User: The target is a DUF11 domain-containing protein from Streptomyces: MRSRIWLLVLAATALISPTTLASGASAAVTKVEYAYSSPEISEDGETVTWHWTLVNTGDGDADNVVLVHQLTPALKVIRVSAPCEAGTQTTTCRYGSLAAGGRREGELVAQVPEGSSGSVQIKGRVTWREPAPGQSPAIGSTDGRR

The starting design is a 64-residue minibinder: MRTVEEEVEEEPLPDGRVIRRRRVRSRRPDVGLTAEAVQVVYREPDGSLRADGWELRIERRRRR

Co-folded model of the target and the binder:
Amino acid sequence: MRSRIWLLVLAATALISPTTLASGASAAVTKVEYAYSSPEISEDGETVTWHWTLVNTGDGDADNVVLVHQLTPALKVIRVSAPCEAGTQTTTCRYGSLAAGGRREGELVAQVPEGSSGSVQIKGRVTWREPAPGQSPAIGSTDGRR
Amino acid sequence: MRTVEEEVEEEPLPDGRVIRRRRVRSRRPDVGLTAEAVQVVYREPDGSLRADGWELRIERRRRR
Repeated sequence: MRSRIWLLVLAATALISPTTLASGASAAVTKVEYAYSSPEISEDGETVTWHWTLVNTGDGDADNVVLVHQLTPALKVIRVSAPCEAGTQTTTCRYGSLAAGGRREGELVAQVPEGSSGSVQIKGRVTWREPAPGQSPAIGSTDGRR
Repeated sequence: MRTVEEEVEEEPLPDGRVIRRRRVRSRRPDVGLTAEAVQVVYREPDGSLRADGWELRIERRRRR
């Protein structure tokens, strides 16, 4: 007499939701975006101003954020917001670190092209460095070196 | 007296991106100036946006 109970097996549900720690496996994502306002002409018509905003829309910090403005053709830049420096064809703004959700703003004032008509283009290019996955902010990493 | 008008147009590209053009026209008859600014923005297939800057055209009545 051999009676084994085998009933069943019917339903074994892996109800245990895996502790879905899928979070944190990938590096934080940084995405620095910029936008210009439409250009503004001064009351006397002699200067033009571009205002910009720059935002880290990602969820990780961005390091070494640099925004470069290029004017084509080159115009005389009369004034530009810190920390920007105007060059011959480009204006370079070095913003350092920009935390997730962080913002920066600035403006550039240039002479309107001379003559009865003219055109000028402004383009921006933003670059940054992403922190390595799991890297702490550099602030406390070299304590005691001074 | 100054008037400002803005128009937006979108054009799909063969590679799946969309070009969005913003035109801003400003007329300043008090200083004899007409300006038109155009911004080109690309929308990538993943929905992200990339601005390509502004082109400003200025027409000014000459002073003597």

How does it sit?

Expert: The structures and binding effects here, however plausible, are computed rather than measured. The binder's fifth strand pairs with the target, with W54, L56, I58 and R60 making backbone hydrogen bonds to target I122, V120, G118 and S116. Binder A37, W54 and L56 gather around target P39, while binder L33 rests on target I41 and binder R28 forms a salt bridge with target E43.

User: Binder V31, in a loop, grazes target E43. What happens to binding with V31I?

Expert: It is predicted to improve, making this the current lead. I31 lightly touches target E43, D44 and G45, so the extra carbon may fit that loop a little more fully.

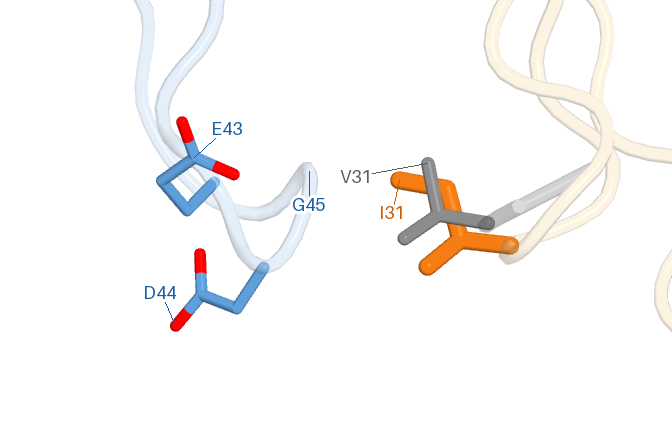
V31I beside target E43, D44 and G45, with the old side chain gray, the new one orange and target residues blue. Each close-up shows one of several predicted models, with close polar atoms joined by dashes; the description keeps to bonds found in a majority of the models.

User: Binder A51, on strand four, has no stable contact, and E55, on strand five, skims target S119, V120 and Q121. Does A51N/E55Y weaken the interaction?

Expert: No, the modelled interaction tightens, and both mutations are kept. N51 hydrogen-bonds to the backbone of target Y34, and Y55 lies against target S119 and hydrogen-bonds to it. Binder D52 also gains a salt bridge with target K123. Either mutation could be responsible.

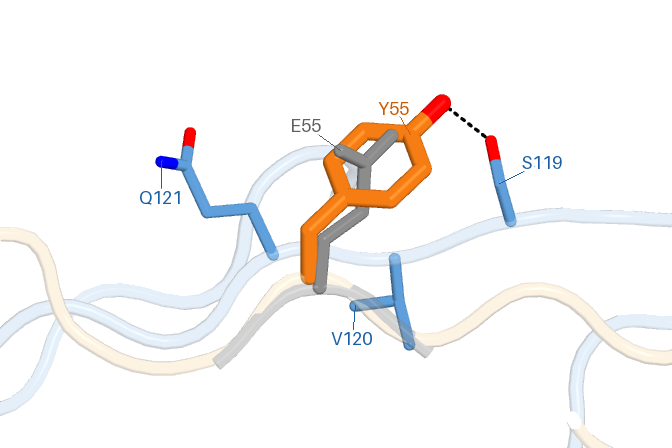
E55Y beside target S119, V120 and Q121.

User: On binder strand two, V24 brushes target S38, while R28 pairs with target E43 and bonds to the backbone at S42 and E43. What is the effect of V24F/R28K?

Expert: Negative, by prediction, so the current lead stays. F24 settles against target S38 and K28 against target I41, but the arginine's bonds disappear, and binder Y55 moves from target S119 to Q121. Keeping the positive charge may not replace arginine's branched hydrogen bonding, though F24 could also contribute.

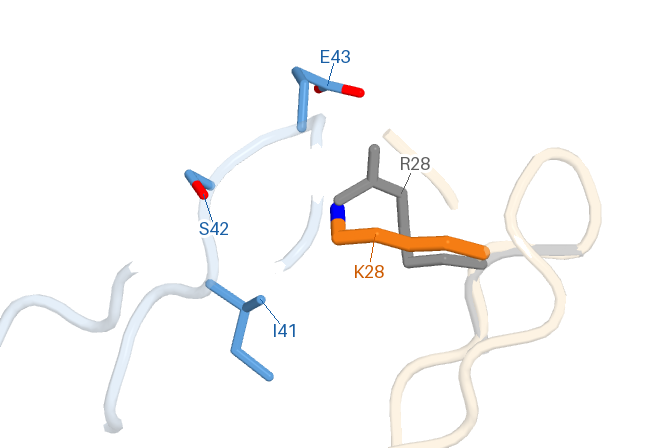
R28K beside target I41, S42 and E43.

User: With binder R28 holding that loop and N51 bonded to target Y34, does R28Q/N51Y help or hurt?

Expert: Neither, in the prediction, and it is not kept. The pose shifts, Q28 retains only the bond to target S42, and Y51 leans on target A35. New packing might offset the lost polar contacts.

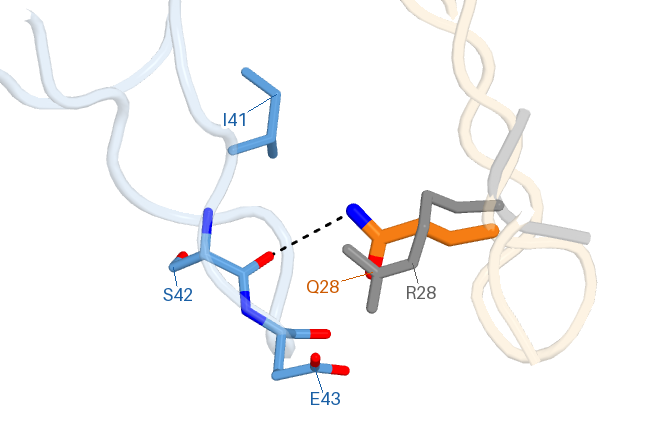
R28Q beside target I41, S42 and E43.

User: Binder loop residue G53 lightly touches target Y36, I122 and K123, and R57, on strand five, grazes target G118 and S119. How does G53E/R57N compare with the current lead?

Expert: It is predicted to bind worse and is dropped. E53 hydrogen-bonds to target Q121 and N57 to target S119. However, binder D52 trades its salt bridge for contacts with target Y34 and Y36, and binder Y55 loses its hydrogen bond. Replacing a flexible glycine may reshape the loop unfavorably.

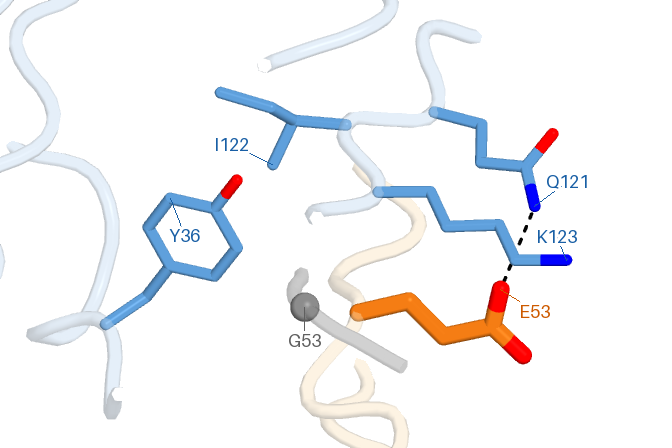
G53E beside target Y36, Q121, I122 and K123, with the old binder laid onto the new pose.

User: Binder R60 pairs with target S116 and hydrogen-bonds to the backbone of target G45. What does R60F do to affinity?

Expert: It sharply reduces predicted affinity, so R60 stays. No reliable pose emerges, leaving the new contacts unknown. Phenylalanine offers neither charge nor side-chain hydrogen bonds, which probably suits this acidic target loop poorly.

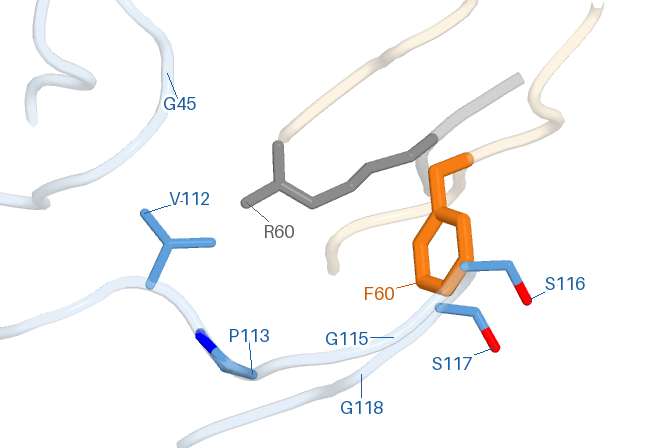
R60F laid onto the earlier design's pose, near target G45, V112, S116 and G118.

User: Binder L56 nestles among target P39, V48, W50 and V120. What happens if we go with L56M?

Expert: Predicted binding is roughly unchanged, and leucine stays. Methionine preserves those contacts and also reaches target I41, while binder D52 loses its salt bridge. This hydrophobic patch seems to accept either side chain.

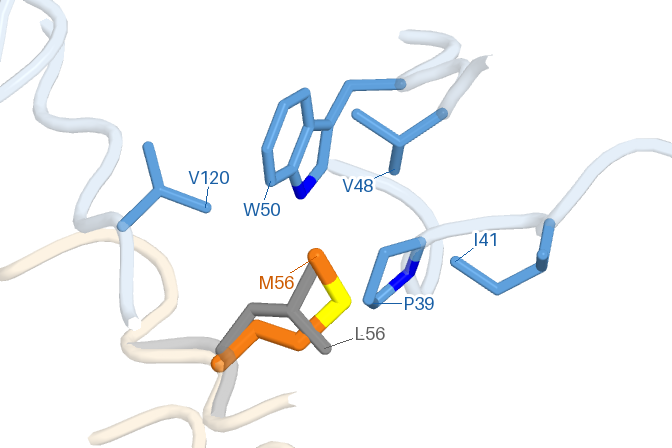
L56M among target P39, I41, V48, W50 and V120.

User: On binder strand four, S48 brushes target K31, R50 has no lasting contact, and N51 bonds to target Y34. Does S48T/R50K/N51V weaken the interaction?

Expert: Yes, the predicted interaction weakens, and the current lead stands. None of the new residues engages the target steadily. Valine cannot make asparagine's side-chain hydrogen bond, a plausible cause that this trial does not isolate.

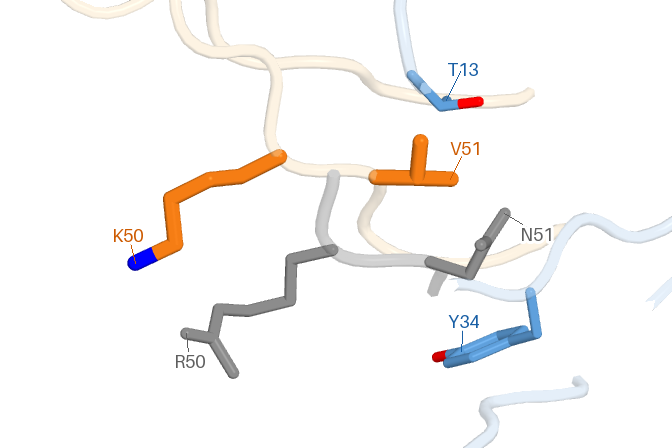
N51V and R50K with target T13 and Y34.

User: Binder I31 sits lightly against target E43, D44 and G45. What is the effect of I31Y?

Expert: Strongly negative in the prediction, so I31 remains. Tyrosine presses against target E43, which loses its salt bridge to binder R2 and its backbone hydrogen bond to binder R28. The site appears to have room for isoleucine, whereas an aromatic ring disturbs the neighbors.

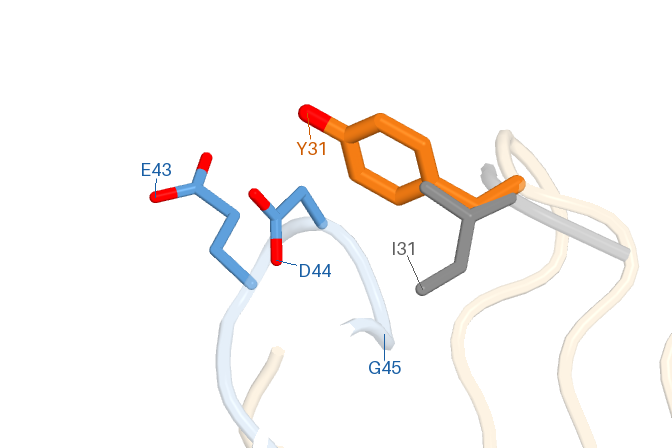
I31Y beside target E43, D44 and G45.

User: Binder V40, on strand three, makes no regular contact, and loop residue D52 has its salt bridge with target K123. Does V40N/D52Q help or hurt?

Expert: It helps predicted binding, and both mutations join the current lead. Q52 gives up the salt bridge to lie against target Y34 and A35, while N40 still has no stable partner. The new packing may be worth more than the charge pair, though an indirect effect of N40 is possible.

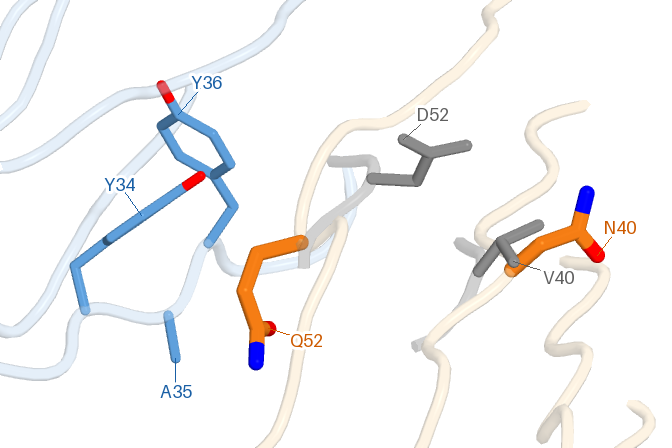
D52Q and V40N with target Y34, A35 and Y36, the old binder laid onto the new pose.

User: Binder V4 and S26, on strands one and two, lack stable contacts, and A35, on strand three, just reaches target I41. How does V4R/S26V/A35M compare with the current lead?

Expert: It is predicted to bind better, and all three carry forward. R4 hydrogen-bonds to the backbone of target P39, M35 covers target P39 and I41, and V26 remains unengaged. Binder L56 loses its packing with target V48. Wider hydrophobic coverage and the new bond could both contribute.

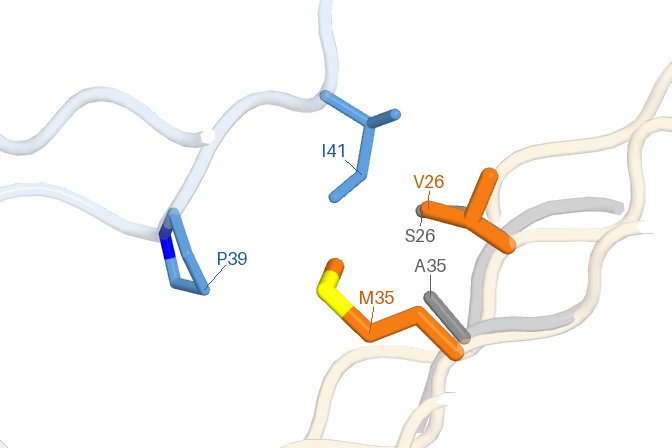
A35M and S26V with target P39 and I41.

User: Binder R22, on strand two, skims target Y36 and S38. L33, on strand three, rests on target I41, and I58 on target V112. What does R22Y/L33Y/I58Q do to affinity?

Expert: It greatly lowers predicted affinity and is discarded. Y22 has no steady contact, Y33 only grazes target I41 and V112, and Q58 keeps its backbone pairing but loses its packing. The loss of snug aliphatic contacts is the likely cost.

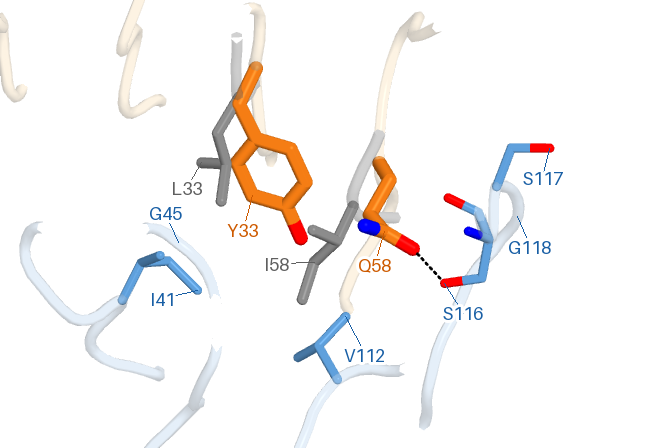
I58Q and L33Y near target I41, V112 and G118, with the old binder laid onto the new pose.

User: Binder A37, on strand three, meets target P39, G53 brushes target Y36, I122 and K123, and L56 fits against target P39, W50 and V120. What happens with A37Q/G53Q/L56T?

Expert: Modelled binding gets much weaker, so none is kept. Q37 still meets target P39, Q53 has no stable contact, and T56 retains only its backbone pairing. Binder R4 and Y55 also lose hydrogen bonds. Threonine is probably too short and polar for a patch that accepts leucine or methionine, although the other mutations may share the blame.

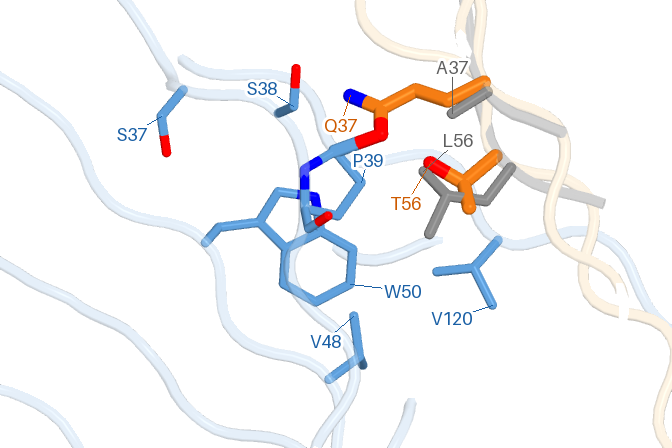
L56T and A37Q near target P39, V48, W50 and V120.

User: In the current lead, binder Q52 now just brushes target Q121, I122 and K123. W54 spreads across target Y36 through P39 and W50. Does Q52E/W54T weaken the interaction?

Expert: Yes, severely, according to the prediction, and the pair is dropped. The variant cannot be placed with confidence. Threonine presumably cannot replace tryptophan's broad surface, but the added charge at binder position 52 may matter too.

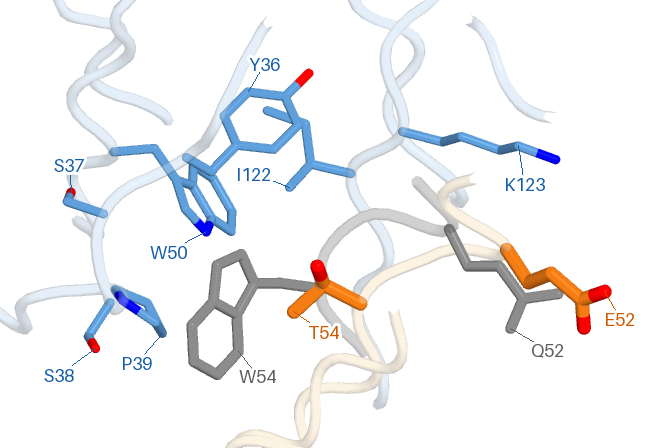
W54T and Q52E laid onto the earlier design's pose, near target Y36, P39, W50, I122 and K123.

User: Binder R28 holds target S42 and E43, R50 lies near the similarly charged target R145, and Y55 bonds to target S119. What is the effect of R28M/R50P/Y55R?

Expert: Negative, as computed, so the current lead stays. M28 touches target E43 without polar bonds, P50 grazes target Y34, and R55 rests on target Q121. Binder R2 and R4 gain salt bridges to target E40, but those to target E43 and E46 vanish. That exchange may be unfavorable, and proline may also distort strand four.

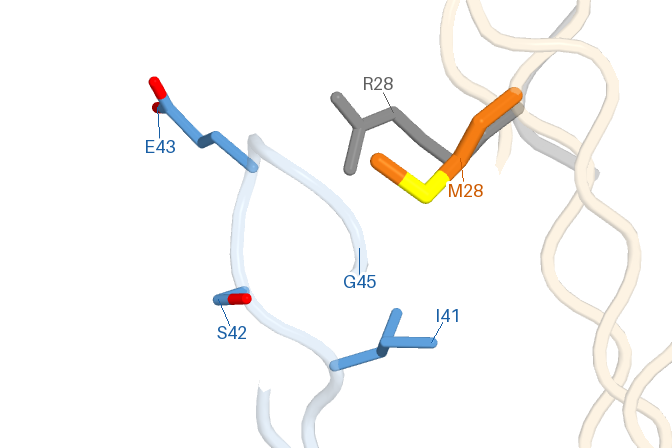
R28M beside target I41, S42, E43 and G45.

User: Binder S48 skims target K31, N51 lies against target Y34 and hydrogen-bonds to it, and I58 contacts target V112. Does S48N/N51I/I58M help or hurt?

Expert: It hurts predicted binding greatly and is set aside. N48 gains a bond to target K31, and M58 keeps isoleucine's contacts. I51 stays against target Y34 but loses the side-chain hydrogen bond, and binder R62 loses its salt bridge with target E46. These losses may contribute, but the contacts do not fully explain so large a drop.

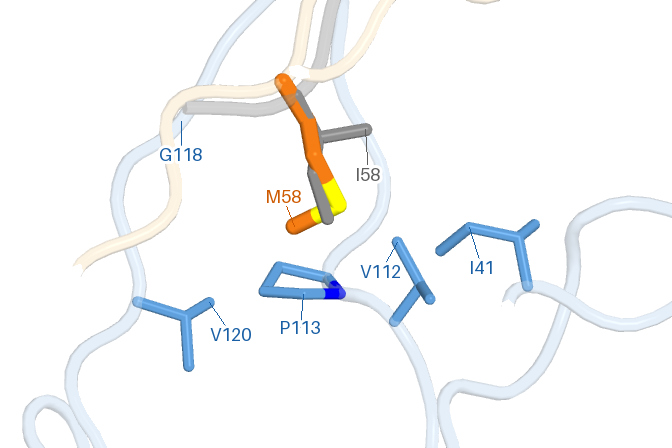
I58M among target I41, V112, P113, G118 and V120.

User: Binder S48 is again near target K31, R50 near target R145, and N51 bonded to target Y34. What does S48T/R50E/N51V do to affinity?

Expert: It reduces predicted affinity and is not adopted. None of the three keeps a stable contact. Removing the like-charge pairing apparently fails to make up for releasing target Y34, in line with the earlier trial containing N51V.

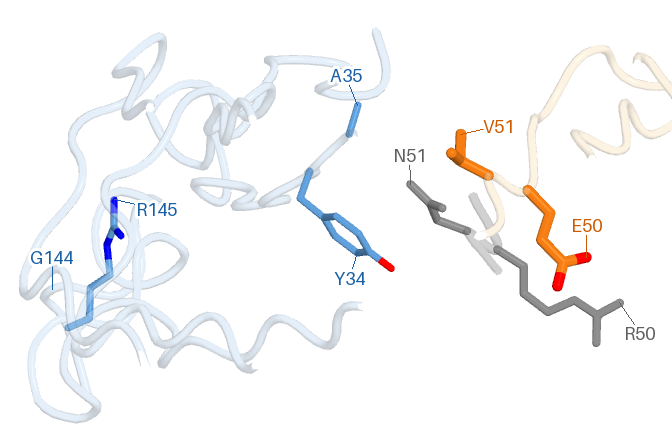
N51V and R50E with target Y34, A35, G144 and R145.

User: Which design comes out best overall?

Expert: The one with this sequence: MRTREEEVEEEPLPDGRVIRRRRVRVRRPDIGLTMEAVQNVYREPDGSLRNQGWYLRIERRRRR

It carries V4R/S26V/V31I/A35M/V40N/A51N/D52Q/E55Y and is predicted to bind far better than the starting design, with a confidently modelled interface.

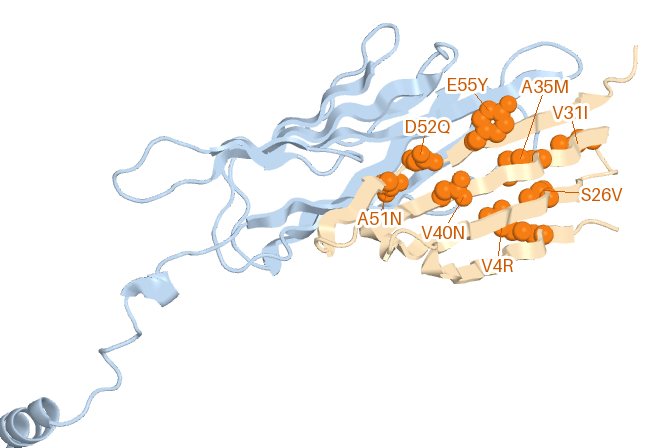
The whole final complex, with the target pale blue, the binder pale orange and side chains that differ from the start as orange spheres.

User: What does this target want from a binder?

Expert: The predictions favor a strand paired along target S116 to I122, backed by hydrophobic side chains covering target P39, I41, W50, V112 and V120. On the binder, that means tryptophan at 54, leucine or methionine at 56 and isoleucine at 58, supported by L33, M35 and a small A37.

Around that core, they favor binder arginines at 2, 28, 60 and 62 facing the target's acidic loop from E43 to E46, with isoleucine at binder position 31. Hydrogen bonds from binder R4, N51 and Y55 to target P39, Y34 and S119 accompany predicted gains.

They argue most directly against phenylalanine at binder position 60 and tyrosine at 31, each tested alone. Combined mutations also suggest avoiding short or polar replacements at 54, 56 and 58, valine or isoleucine at 51, and the loss of glycine at 53.